Researcher: A lone tryptophan marks this site on YdeN, a putative hydrolase from Oerskovia, near a hydrophobic strand flanked by aspartates. The binder is a nanobody, and numbering is sequential along each chain.

Target: MTHRTDAAAATHPTVQEPAAGTSPTPPATRIVVVHGLGATAVSHWFGALQERYTPYGIEVVVPDLPDSQAPDLDTWLSRLAEVVGAIDERTVLVGHSLGCVSILQHLAARDDDWRLGGLALVAGFVEQVPGIPEVDHFVARETDPAGIAARTARRLVVSADDDPVVPRRLTEDLARGLDADLIVVDGAGHFLARGGFDRLAVLESVLDGWTLTGSATGRPAVS

Starting nanobody: QVQLVESGGGLVQAGGSLRLSCAASGFTFSKYPMAWFRRAPGKEREFVAAISRSGDITYYADSVKGRFTISRDHAKNTVSLQMNSLRPEDTAVYYCAAVTYITINGRSLDNADYWGQGTRVTVSA

Co-folded model of the target and the binder:
């Protein structure tokens, strides 16, 4: 247990019980969501994350990335550098599809001695995707997944068994490279709003544990 | 040789509690998500609960959510299922499994590399 439930609270643990004698990763207080090809900040399930976590005082940032219908890696990285800013063990980065490798490229390009609280990558890839050669340049630079994993406390990859855009194997390979937990959602396709994903319940269940654990939980902030 | 050995089953009255335990040996426990499944008389095996490799992610079938808690202990190589507010519908043989990934909405059991032999839970009215 973090000892954050009292009025005089200092640094303390969670209900999810880590090994004795070490400080657990603190609950995250910031979530940045990076969309994919052809999407915007209001696409699919991204807004549902803002709706869920903002009332708890968690900052949720969902940037619109430039020219998402014809994306350019360096332009997206410039935007991500601006939006992501400083990161720490209280920061979670969430990606969908092309947004996943964009996050990894951002992390690989950083010069600071960063740590990250969580990484949740939905339908992602770090290899060429057949049929979408226009985004090949996003995977042409090395990302060093093992190095990213070593600096990231919590790592999750979400895949569908029937994704028609990103072959399942590519997302499984991404999970393996990051030594991440893998969740496969049967019948989810590419996790799009038109496929029924105005919210993503499994991701919310995981993020609840990364954000709401170990504090006086469950109650929205009152303004 | 790989072994998953369940214990803690038995006869309990409705509303009671049981704690199942699964002791793992013969494989690298920390590399596997773990799951509980159950098979009621005359029915197919169904998913009950799963826990990720780190223990940070848990997922439950709707029928047990709020009543059952899955946990794991890496020092003892065990996974446990605390079952509270038991109902006659929870009567089944409960199986521990080592899985390669957690599946949602899946009917397939093909992602399990190892299965235990099961422990019987009977909940009387």
């Amino acid at each position: 247990m973090t000892h954050r439930t009292d009025a005089a609270a200092a640094t303390h643990p969670t209900v999810q019980e880590p090994a004795a004698g070490t400080s657990p990763t603190p609950p995250a207080t910031r979530i940045v969501v990076v969309h994919g090809l052809g999407a915007t900040a209001v696409s699919h399930w991204f807004g549902a994350l803002q709706e869920r976590y903002t009332p708890y005082g968690i900052e949720v940032v969902v940037p619109d990335l430039p020219d998402s219908q014809a994306p350019d890696l360096d332009t997206w990285l410039s935007r991500l550098a601006e939006v992501v800013g400083a990161i720490d063990e209280r920061t979670v980065l969430v990606g969908h599809s092309l947004g996943c490798v964009s996050i990894l490229q951002h992390l690989a390009a950083r010069d600071d001695d960063w740590r990250l609280g969580g990484l949740a990558l939905v339908a992602g890839f770090v290899e060429q995707v057949p049929g979408i050669p226009e985004v090949d340049h996003f995977v042409a630079r090395e990302t060093d997944p093992a190095g990213i994993a070593a600096r990231t406390a919590r790592r999750l990859v979400v895949s569908a068994d029937d994704d028609p855009v990103v072959p399942r194997r590519l997302t499984e390979d991404l999970a393996r490279g990051l030594d991440a937990d893998l969740i496969v959602v049967d019948g989810a396709g590419h996790f799009l709003a038109r496929g029924g994903f105005d919210r993503l319940a499994v991701l919310e269940s995981v993020l609840d544990g990364w954000t709401l654990t170990g504090s006086a939980t469950g109650r929205p902030a009152v303004s | 040789q790989v072994q998953l050995v369940e214990s803690g089953g038995g006869l309990v009255q409705a509303g009671g509690s049981l704690r199942l335990s699964c002791a793992a040996s013969g494989f690298t426990f920390s590399k596997y998500p773990m799951a509980w499944f159950r098979r009621a008389p005359g029915k197919e095996r169904e998913f009950v609960a799963a826990i990720s490799r780190s223990g940070d992610i848990t997922y439950y079938a709707d029928s047990v959510k709020g009543r059952f808690t899955i946990s794991r202990d890496h020092a003892k190589n065990t996974v446990s299922l605390q079952m509270n507010s038991l109902r006659p519908e929870d009567t089944a043989v409960y199986y521990c499994a080592a899985v390669t990934y957690i599946t949602i909405n899946g009917r397939s059991l093909d992602n399990a590399d190892y299965w235990g032999q099961g422990t019987r839970v009977t909940v009387s009215a």

Modeller: All structures and outcomes here are computed predictions, so experiments might show something different. The nanobody's CDR3 loop pairs with the target's strand through backbone hydrogen bonds, while CDR2 meets acidic residues and a helix.

Researcher: In CDR3, Arg107 only grazes target Asp186. Does the Arg107→Asn variant bind more tightly?

Modeller: Yes, it is predicted to, and it becomes the working design. Asn107 also just brushes Asp186, so although the pose shifts, the contacts don't explain the gain.

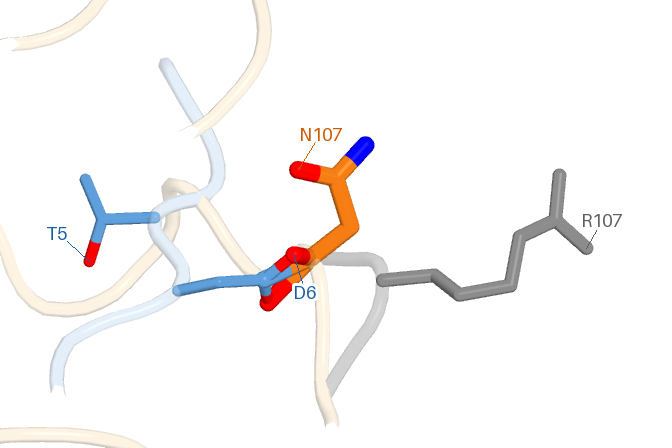
Arg107→Asn, with the old side chain gray, the new one orange, and target Thr5 and Asp6 blue. Throughout, dashed lines are the polar contacts of just the one model drawn; some don't hold up in repeat predictions, and the text doesn't count them.

Researcher: Ile57 in CDR2 rests against target Ile183 and Val206. How does Ile57→Phe affect the bound state?

Modeller: The modelled complex is stabilised, and the replacement is kept. Phe57 retains those contacts and reaches target Val202 and Ser205. The ring probably covers more of the hydrophobic surface between strand and helix.

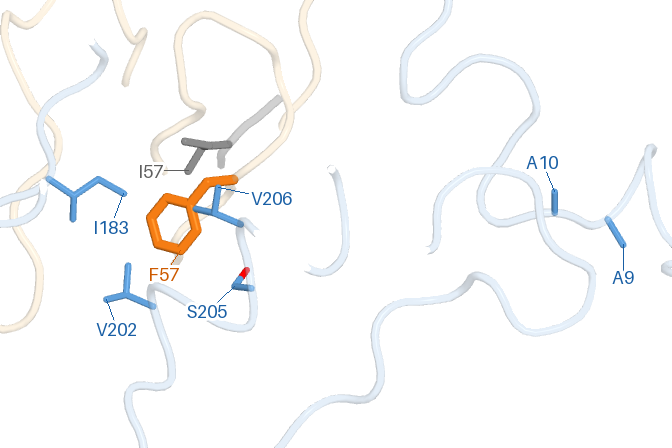
Ile57→Phe with target Ile183, Val202, Ser205 and Val206.

Researcher: CDR3's Tyr101 hydrogen-bonds to target Arg168 and lies on Leu182 and Val184. Is Tyr101→Phe a gain or a loss?

Modeller: Seemingly a wash in the predictions, so Tyr101 stays. Phenylalanine keeps the packing without the hydrogen bond, suggesting the hydroxyl adds little.

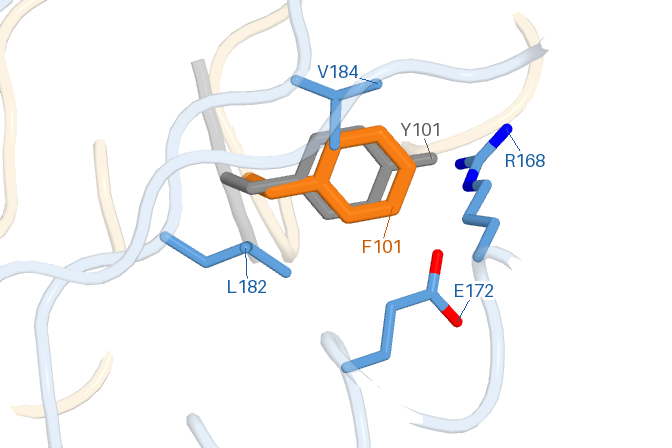
Tyr101→Phe with target Arg168, Leu182 and Val184.

Researcher: Ile104 in CDR3 touches target Ile183, Val185 and Val202, and pairs with the backbone of Val184 and Asp186. Does Ile104→Val tighten binding?

Modeller: Yes, predicted binding is tighter, and Val104 joins the working design. It keeps these contacts except Ile183, while binder Arg53 loses a backbone hydrogen bond to target Asp181. The smaller side chain may let the paired strands settle more comfortably.

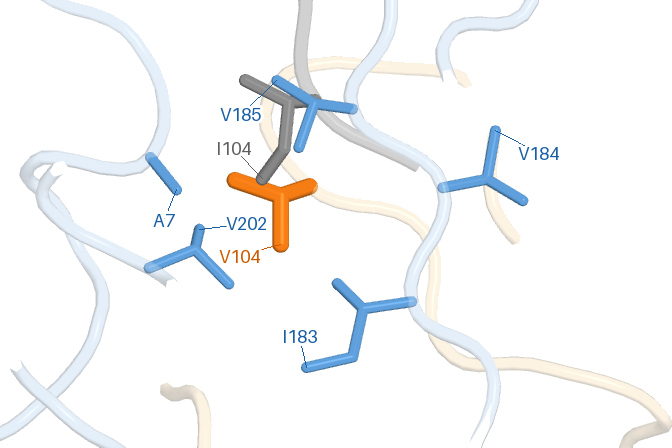
Ile104→Val with target Ile183, Val185 and Val202.

Researcher: Ser52 in CDR2 scarcely reaches target Asp181. What does Ser52→His do to the complex?

Modeller: It is strongly destabilised in the model. Histidine presses against target Asp181 and Ile183, but binder Val104 loses touch with target Val202. Extra bulk here may lever the nanobody out of position.

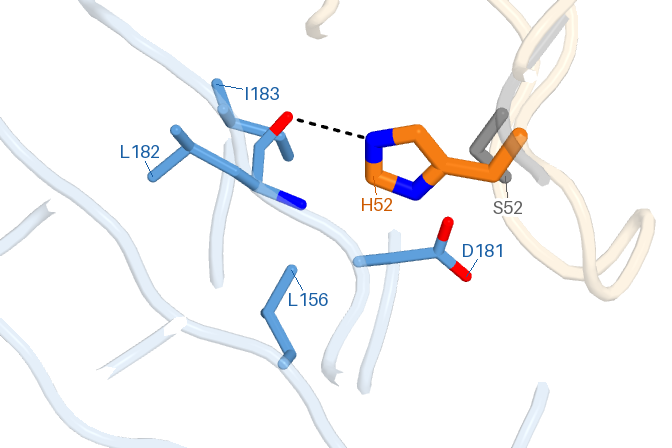
Ser52→His with target Asp181 and Ile183.

Researcher: Binder Val104 pairs with the target strand and touches its Val185, as well as helix residue Val202. Is Val104→Tyr a gain or a loss?

Modeller: A predicted loss. Tyrosine keeps the same backbone bonds and packing partners, so the contacts offer no clear cause.

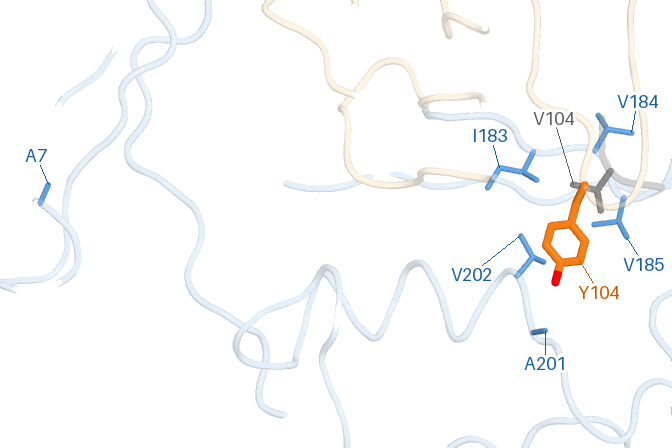
Val104→Tyr with target Val184, Val185 and Val202.

Researcher: Starting from that same valine and its contacts, does Val104→Phe bind more tightly?

Modeller: No, computed binding is much weaker, again with the same partners, and Val104 stays. I infer that this position suits a compact, strand-favoring side chain, though why phenylalanine fares worse than tyrosine is unclear.

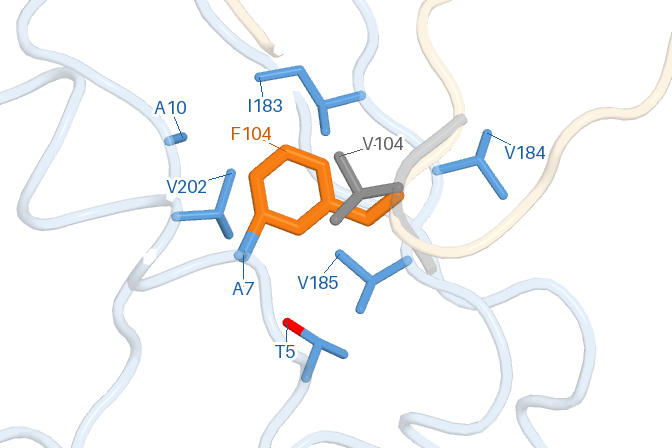
Val104→Phe with target Val184, Val185 and Val202.

Researcher: In CDR3, Tyr101 contacts target Arg168, Leu182 and Val184, while Asn105 skims Val185 and Asp186. How does Tyr101→Ala + Asn105→Gly affect the bound state?

Modeller: Its predicted stability is essentially unaltered, and neither replacement is kept. Ala101 touches only target Leu182, Gly105 brushes Asp186, and binder Ile102 loses its backbone bond to Leu182. The ring may be dispensable, unless the glycine compensates.

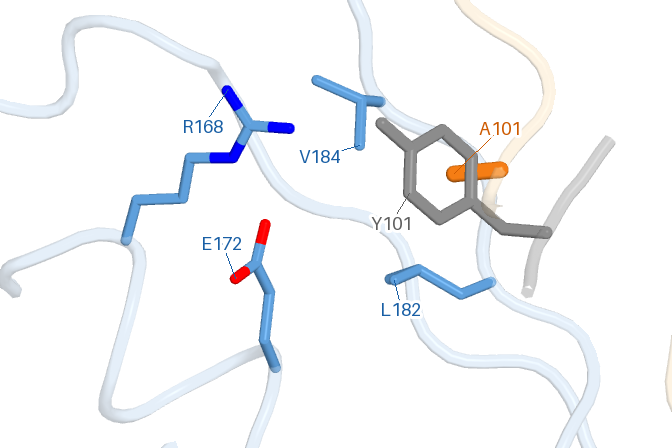
Tyr101→Ala with target Arg168, Leu182 and Val184.

Researcher: Gly106 in CDR3 makes glancing contact with target Asp186. Does Gly106→Glu help or hurt?

Modeller: It is expected to hurt binding. The glutamate lies against Asp186, and their negative charges probably repel.

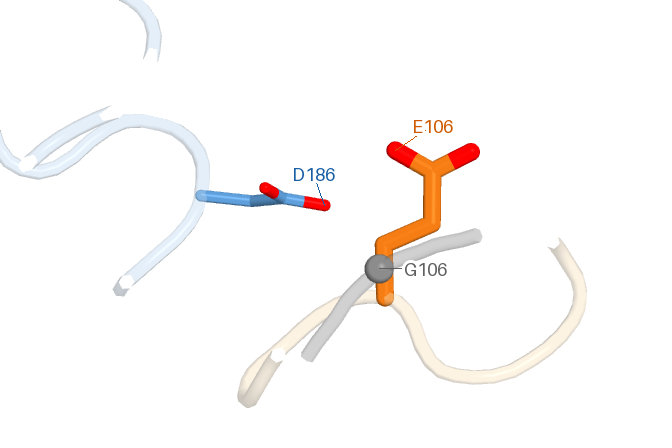
Gly106→Glu with target Asp186.

Researcher: CDR1's Pro33 has no lasting target contact, and CDR3's Ile102 pairs with the backbone of target Leu182 and Val184. Does Pro33→Ala + Ile102→Val bind more tightly?

Modeller: Yes, according to the prediction, and both are carried forward. Ala33 still makes no consistent contact and Val102 keeps the pairing, but binder Ser52 gains a hydrogen bond to target Asp181. The loops may sit better, though neither replacement can take the credit alone.

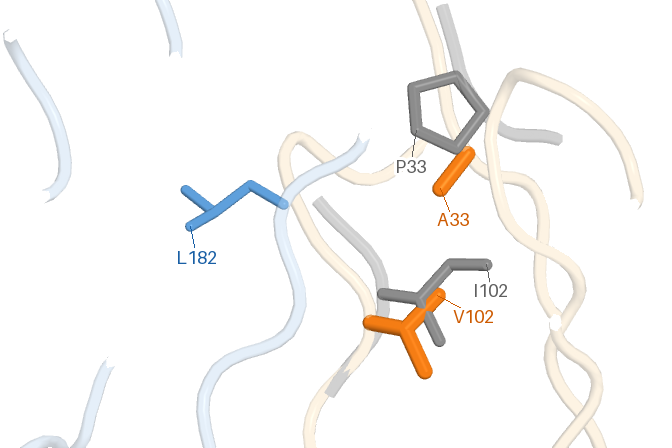
Pro33→Ala + Ile102→Val with target Leu182.

Researcher: Lys31 in CDR1 and Arg53 in CDR2 form salt bridges with target Asp179, and Arg53 also hydrogen-bonds to the backbone of target Ala180. What is the impact of Lys31→Tyr + Arg53→Tyr?

Modeller: The bound state is predicted to be greatly destabilised. The variant cannot be placed reliably, so its contacts are unknown. Losing the positive charges facing Asp179 is a plausible cause, but their separate roles are unresolved.

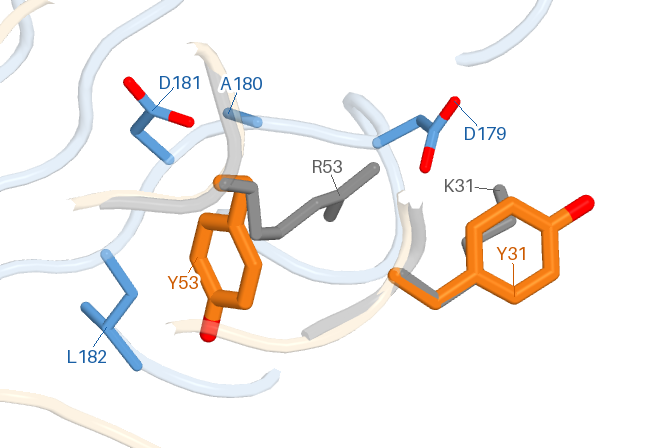
Lys31→Tyr + Arg53→Tyr laid onto the earlier design's pose, with target Asp179, Ala180 and Asp181.

Researcher: Binder Val102 bonds through its backbone to target Leu182 and Val184. Is Val102→Phe a gain or a loss?

Modeller: A large computed loss. The bond to Leu182 disappears, as does the one from binder Ser52 to target Asp181. The ring is probably too bulky for close strand pairing.

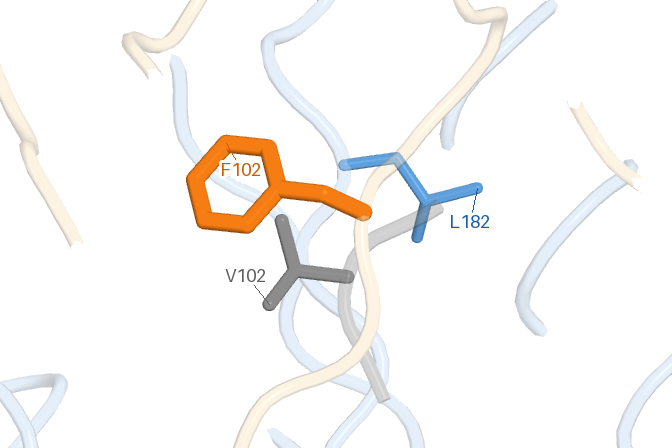
Val102→Phe with target Leu182.

Researcher: CDR2's Asp56 hydrogen-bonds to target Trp210 but sits near the like charge of target Asp181. Does Asp56→Leu tighten binding?

Modeller: No, modelled binding is far weaker. Leucine meets target Arg154 instead, binder Phe57 loses target Ser205, and binder Val104 loses target Val202. The bond to the tryptophan may anchor the loop well enough to outweigh any repulsion.

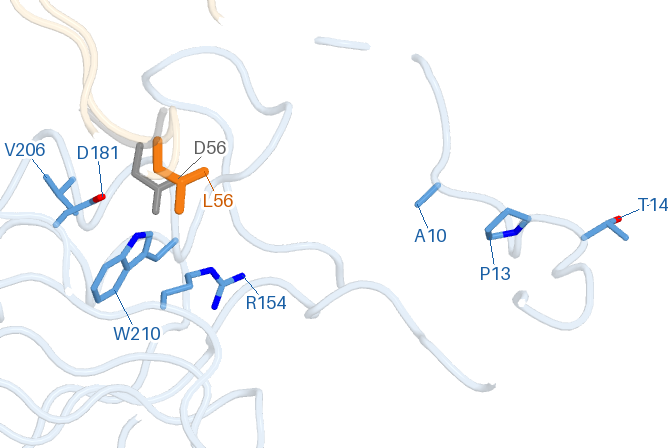
Asp56→Leu with target Arg154, Asp181 and Trp210.

Researcher: With binder Val102 paired to target Leu182 and Val184, how does Val102→Leu affect the complex?

Modeller: It is destabilised in the prediction, so Val102 remains. The pairing survives, but binder Ser52 again loses its bond to target Asp181. Unlike leucine and phenylalanine, valine and isoleucine branch next to the backbone, which favors strands and may matter here.

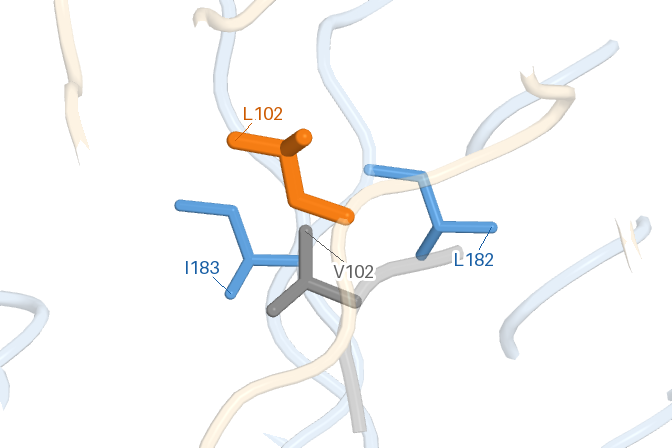
Val102→Leu with target Leu182 and Ile183.

Researcher: Binder Ser52 hydrogen-bonds to target Asp181, and binder Gly106 grazes target Asp186. Is Ser52→Tyr + Gly106→Ser a gain or a loss?

Modeller: A large predicted loss, with the nanobody in a different pose. Tyr52 lies against target Leu156, Asp181 and Ile183, and Ser106 hydrogen-bonds to Asp186. Crowding at position 52 would fit the histidine result, though this variant doesn't isolate it.

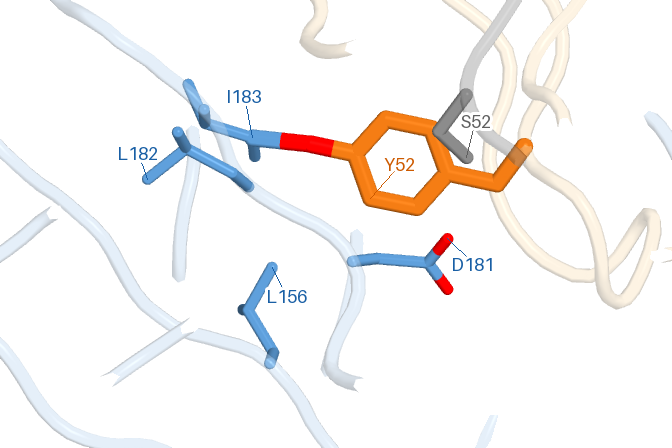
Ser52→Tyr with target Leu156, Asp181 and Ile183.

Researcher: Gly55 in CDR2 has no persistent contact with the target. Does Gly55→Tyr bind more tightly?

Modeller: No, binding is expected to weaken. Tyrosine finds no steady partner either. Target Asp181 gains a backbone hydrogen bond from binder Arg53 but loses its bond with Ser52, so glycine's flexibility may help shape this loop.

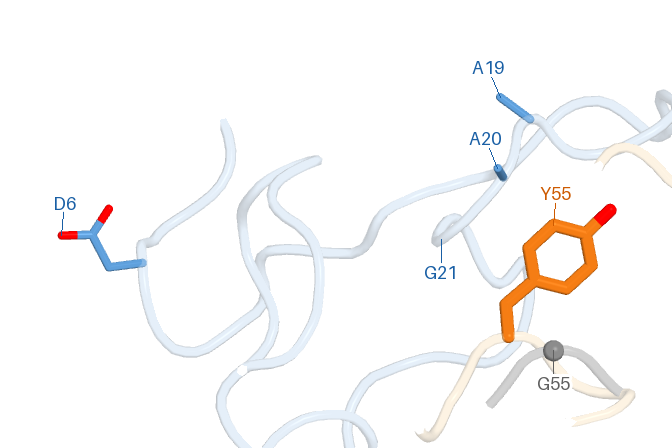
Gly55→Tyr with target Asp6, Ala19, Ala20 and Gly21.

Researcher: Which design comes out best overall?

Modeller: The one carrying Pro33→Ala + Ile57→Phe + Ile102→Val + Ile104→Val + Arg107→Asn. It is predicted to bind far better than the starting nanobody, with a confidently modelled interface.

Final sequence: QVQLVESGGGLVQAGGSLRLSCAASGFTFSKYAMAWFRRAPGKEREFVAAISRSGDFTYYADSVKGRFTISRDHAKNTVSLQMNSLRPEDTAVYYCAAVTYVTVNGNSLDNADYWGQGTRVTVSA

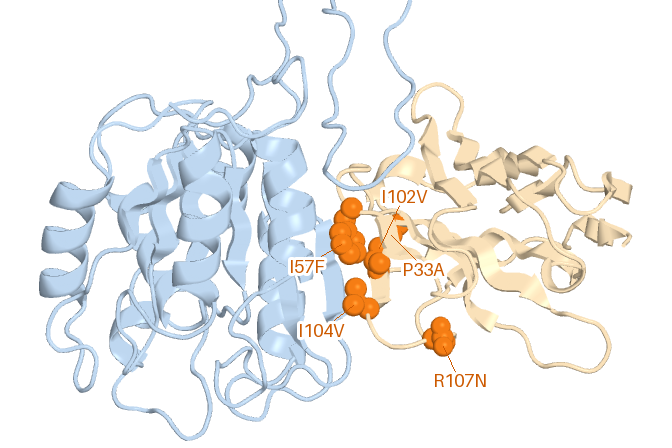
The final complex, with the target pale blue, the binder pale orange and side chains that differ from the start as orange spheres.

Researcher: So what does this target want from a binder?

Modeller: The predictions favor a CDR3 backbone paired with target Leu182, Val184 and Asp186, with compact valines at binder positions 102 and 104. An aromatic ring suits binder position 57, where phenylalanine spans target Ile183 and the neighbouring helix. Position 101 appears more tolerant.

Around that core, they favor positive charge at binder positions 31 and 53, assessed only together, facing target Asp179. Small polar Ser52 and Ser54 hydrogen-bond to target Asp181, and Asp56 to target Trp210. In the binder, they disfavor bulk at 52 and 55, aromatics at 102 and 104, leucine at 56 or 102, and a negative charge at 106 beside target Asp186.